Designing a minibinder for D-alanine–poly(phosphoribitol) ligase subunit 2

The target, from Eubacteriales: MIDVTNLLWEICEDKRVFDPDFDLLSSEVLDSFAMIELFSRLEDAGIELYPTRIDRESLRTPRRIEALIRQASASL

The starting binder, 89 residues long: MEEEEEERSRRRRRRRRAFHEGMAAIVPLVSSGNPDPEKLKELKERLFKSLGLPVTPRTRRILAEVFILFFGFFPEDDPEELFEFLLSA

The site centers on a target helix carrying Ser32, Phe33, Met35, Ile36 and Phe39, with the acids Asp31, Glu37, Glu43 and Asp44 nearby. Every structure and change in binding here comes from calculation, not experiment. Each design makes substitutions in the best binder so far and is compared with it.

What does Ser31Arg do in the binder's first helix?

Prediction: Affinity is expected to stay about the same. Neither side chain holds a contact with the target, so the starting design stays.

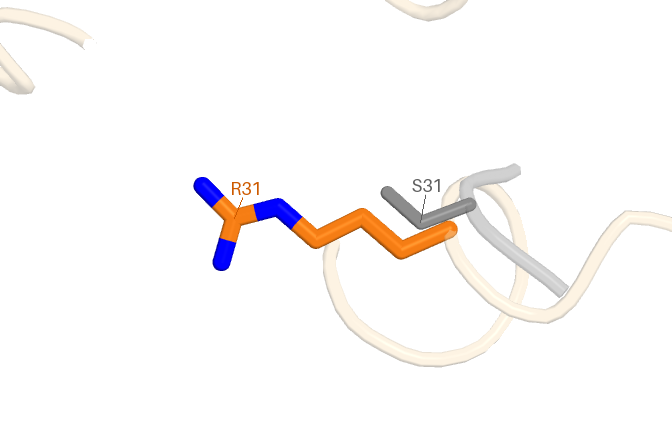
Ser31Arg, with the old side chain gray and the new one orange; target residues, blue in close-ups, are too distant to appear. Here and below, any dashes link polar atoms that lie close in one sampled model; the discussion ignores those that don't recur across predictions.

How does Phe70Glu fare in the third helix?

Prediction: The calculation has no real preference, and Phe70 stays. The ring lies against the target's Leu25, Ser32 and Met35, whereas glutamate keeps Ser32 and forms a salt bridge to Arg56. The new charge pair may offset the lost hydrophobic contact.

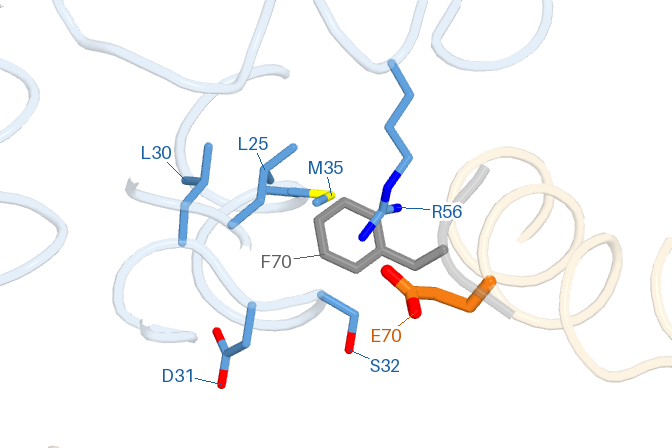
Phe70Glu near the target's Ser32, Met35 and Arg56.

What about Arg16Gln + Arg58Gln + Glu65Asp?

Prediction: The set is expected to hurt and is dropped. Originally, Arg16 and Arg58 pair with the target's Asp31 and Asp44, while Glu65 hydrogen-bonds to the backbone of its Thr52. Removing two charges and shortening a side chain could disturb all three, but the variant cannot be placed reliably.

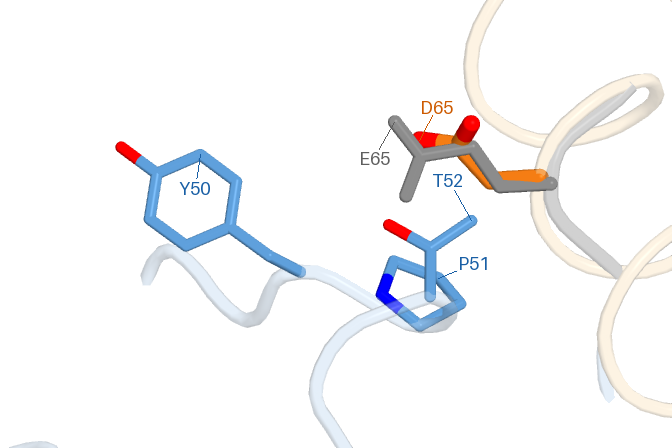
Glu65Asp beside the target's Tyr50, Pro51 and Thr52.

Does Pro79Lys, in the fourth helix, matter?

Prediction: It is favored by the calculation and carried forward. Neither residue has a steady target contact. Elsewhere, the binder's Leu53 meets the target's Ser40 and Glu65 gains a hydrogen bond to the target's Thr52, so any benefit seems indirect.

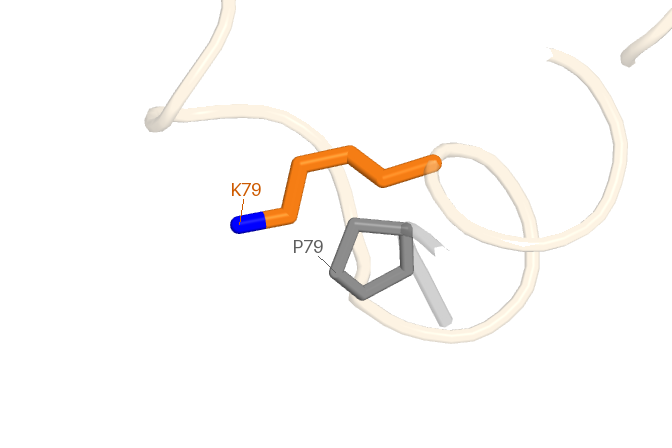
Pro79Lys, with no target residue near enough to draw.

What happens with Arg16Gln alone?

Prediction: This is expected to be a weaker binder, so Arg16 remains. Glutamine still touches the target's Phe33, but replaces the salt bridge to Asp31 with a hydrogen bond, and several contacts elsewhere disappear. A positive charge appears to suit this spot.

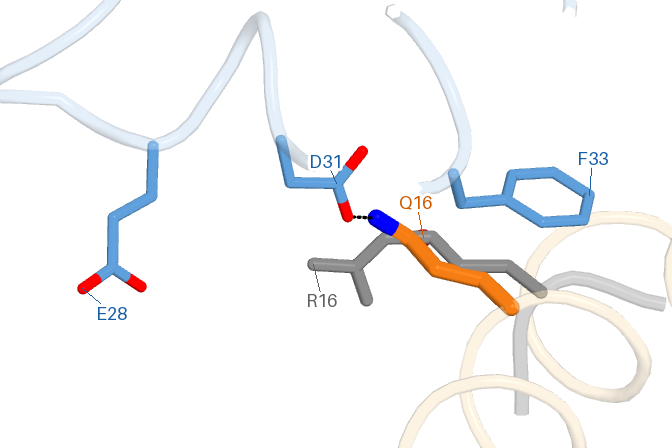
Arg16Gln with the target's Glu28, Asp31 and Phe33.

How about Leu53Arg, in the loop after the second helix?

Prediction: It is predicted to stabilize the complex and joins the best design so far. Leucine touches only the target's Ser40; arginine keeps that contact and bridges to both Glu37 and Asp44. The binder's Arg12 loses its own bridge to Glu37, but a long, positive side chain between two acids seems worth the exchange.

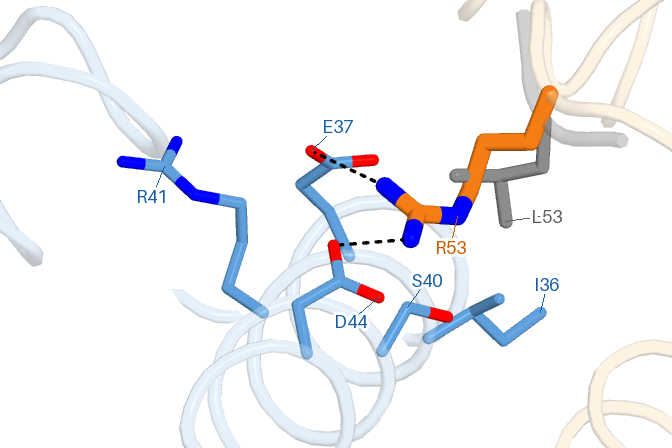
Leu53Arg among the target's Glu37, Ser40 and Asp44.

What follows from His20Asn in the first helix?

Prediction: Reduced affinity is expected, and His20 is retained. Histidine hydrogen-bonds to the target's Asp31, while asparagine only grazes Asp31 and Ser32. The shorter side chain probably cannot reach well enough to bond.

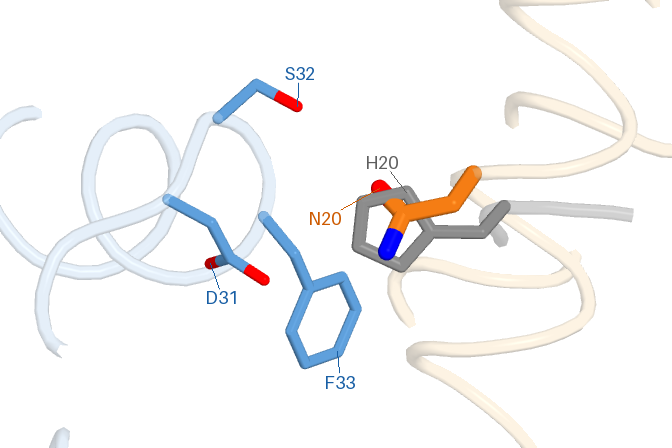
His20Asn near the target's Asp31 and Ser32.

How does Arg12Met + Phe19Gln + Arg53Thr compare?

Prediction: The trio is strongly disfavored and set aside. It removes Arg12's hydrogen bond to the backbone of the target's Ile11, Phe19's ring against Phe33 and Ile36, and Arg53's two salt bridges. No dependable arrangement emerges for the variant, and the blame cannot be divided.

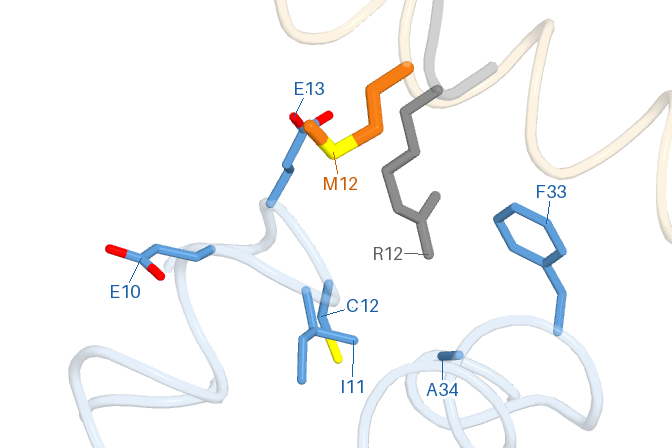
Arg12Met, overlaid on the earlier design's pose, near the target's Ile11, Glu13 and Phe33.

And His20Asn + Leu51Phe + Val66Met?

Prediction: This design is expected to be a much weaker binder and is discarded. Leu51 normally rests on the target's Phe33 and Ile36, and Val66 nestles among Ser32, Met35, Ile36, Phe39 and Pro51. Larger side chains may crowd these places, adding to the cost of His20Asn, though the variant's position is too uncertain to tell.

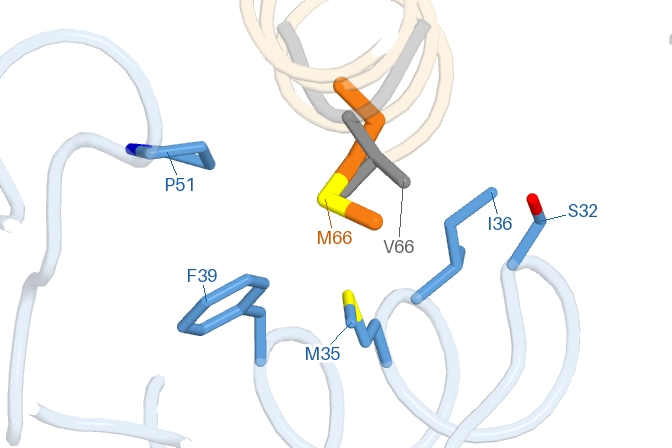
Val66Met among the target's Met35, Ile36, Phe39 and Pro51.

What is the effect of Phe19Val in the first helix?

Prediction: Little change is expected, and Phe19 stays. Valine retains the target's Phe33 but loses Ser32 and Ile36. The binder's Met23 now touches Ser32, perhaps compensating for the smaller side chain.

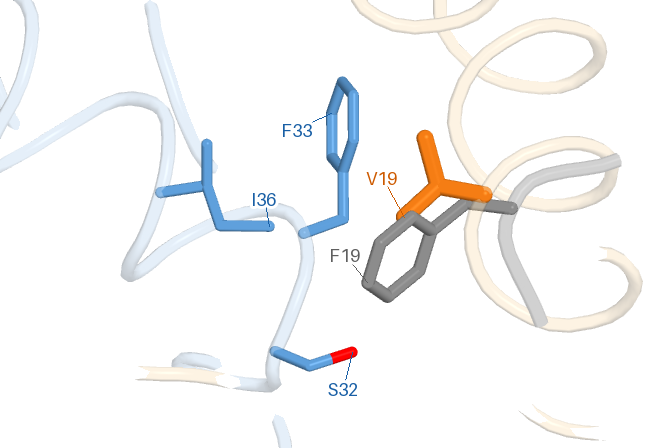
Phe19Val with the target's Ser32, Phe33 and Ile36.

What does Leu69Met do in the third helix?

Prediction: It is expected to enhance affinity and is kept. Leucine only skims the target, whereas methionine settles against its Met35, Pro51 and Leu59. The longer, flexible chain plausibly reaches into a hydrophobic hollow that branched leucine leaves unfilled.

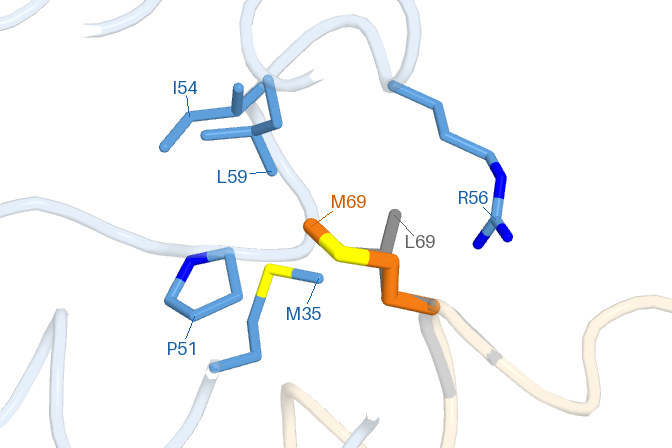
Leu69Met near the target's Met35, Pro51 and Leu59.

How does Arg61Tyr, on the same helix, fare?

Prediction: It is predicted to destabilize the complex greatly, so Arg61 remains. Arginine bridges to the target's Glu43 and Glu48, hydrogen-bonds to the Leu49 backbone and leans on Tyr50. Tyrosine keeps only the Tyr50 contact, suggesting that an uncharged ring cannot replace this polar network.

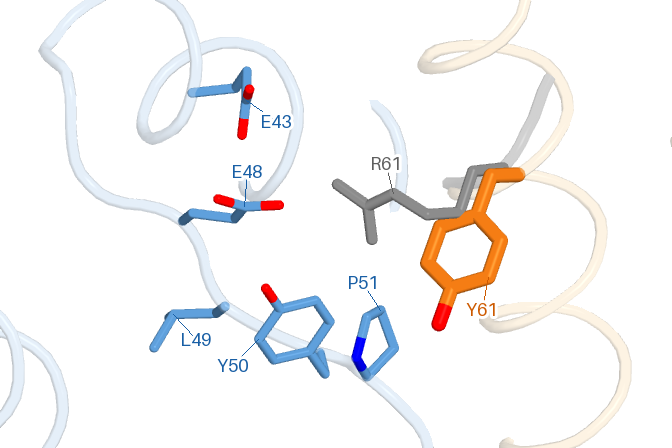
Arg61Tyr beside the target's Glu43, Glu48, Leu49 and Tyr50.

What about Phe70Leu?

Prediction: Computed binding is essentially unchanged, and the substitution is not adopted. Leucine keeps the target's Ser32 and Met35 and exchanges Asp31 for Arg56. As with glutamate, the aromatic ring seems dispensable.

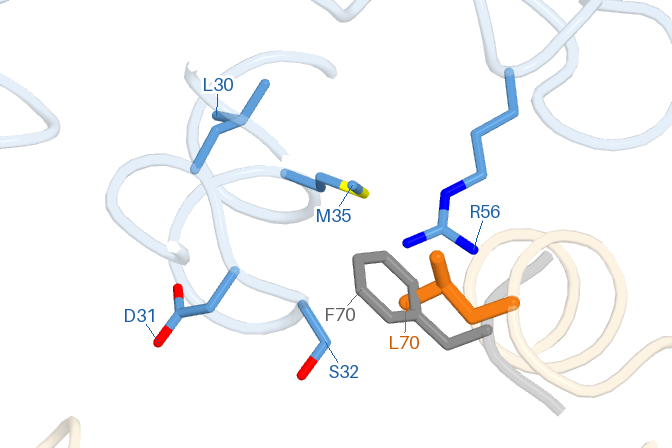
Phe70Leu with the target's Asp31, Ser32, Met35 and Arg56.

What comes of Thr59Leu + Phe70Gln + Ala89Pro?

Prediction: Together they are expected to help, and all are carried forward. Gln70 hydrogen-bonds to the target's Ser32 and Arg56 while still touching Met35. The binder's Leu59 just brushes the target's Ile36 and Ser40, and Pro89, like the alanine before it, has no steady contact. The new hydrogen bonds are a plausible cause, but no design tests Gln70 alone.

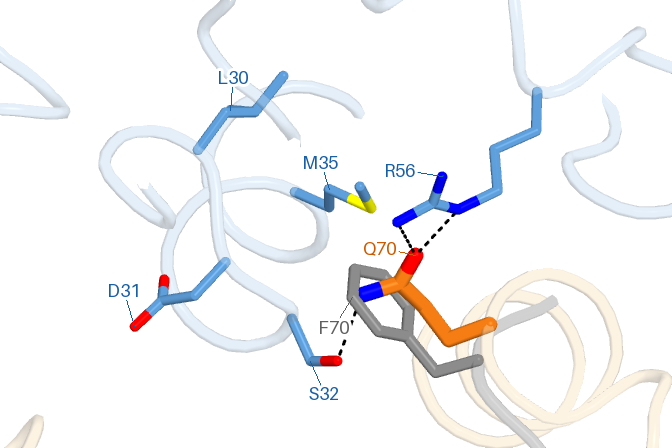
Phe70Gln near the target's Ser32, Met35 and Arg56.

How does Met1Ser + Met23Glu + Arg58Ala compare?

Prediction: The calculation favors the combination, which becomes the best design so far. Glu23 hydrogen-bonds to the target's Ser32, where methionine had no steady contact. Ala58 still touches the target's Glu43 but gives up arginine's bridges to Glu43 and Asp44, and position 1 stays off the interface. Those acids retain the binder's Arg61 and Arg53 as partners, which may make the loss affordable; individual contributions are unresolved.

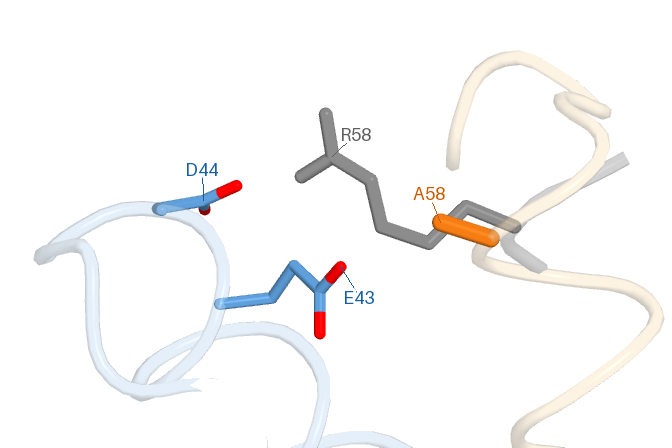
Arg58Ala beside the target's Glu43 and Asp44.

What does Glu38Gly + Phe48Leu + Phe73Gly do?

Prediction: No clear gain or loss is expected, and the set is not kept. None of these positions holds a target contact before or after, and the binder's Met69 merely trades the target's Arg56 for Met35.

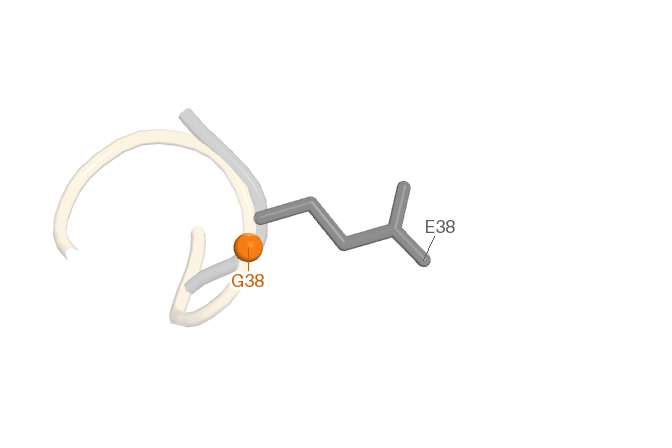
Glu38Gly, with no target residue close enough to show.

The best design overall, predicted to bind far more strongly than the start: SEEEEEERSRRRRRRRRAFHEGEAAIVPLVSSGNPDPEKLKELKERLFKSLGRPVTPALRRILAEVFIMQFGFFPEDDKEELFEFLLSP

It carries Met1Ser + Met23Glu + Leu53Arg + Arg58Ala + Thr59Leu + Leu69Met + Phe70Gln + Pro79Lys + Ala89Pro, and its interface is modelled with confidence.

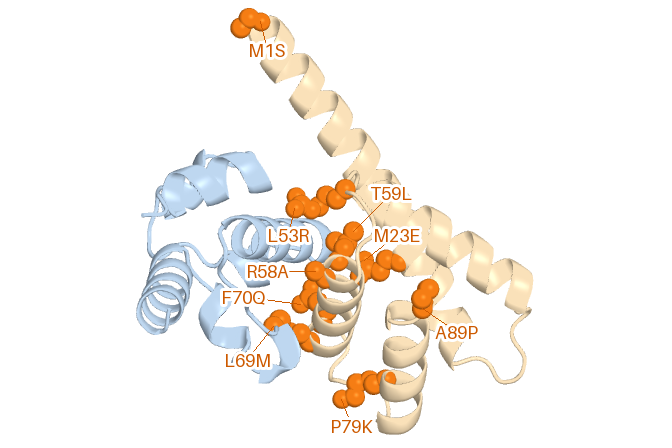
The final complex, with the target pale blue, the binder pale orange and side chains that differ from the start as orange spheres.

What does this target want from a binder?

The predictions favor a hydrophobic center ringed by charged and polar contacts. The binder's Phe19, Leu51, Ile62 and Val66 cover the target's Phe33, Ile36 and Phe39, with valine tolerated at 19, while flexible Met69 reaches the target's Pro51 and Leu59.

Around that center, they favor arginine at binder position 16 for the target's Asp31, at 53 for Glu37 and Asp44, and at 61 for Glu43 and Glu48, plus histidine at 20 for Asp31. The binder's Arg12 and Glu65 hold the target's backbone at Ile11 and Thr52. Glu23 and Gln70 supply hydrogen bonds to the target's Ser32, although both arrive in groups and position 70 accepts varied chemistry.

The calculations argue against removing the charge at binder position 16 or 61 and against shortening His20. They also caution against enlarging Leu51 and Val66, or replacing Arg12, Phe19 and Arg53 together, though that evidence comes only from combined substitutions.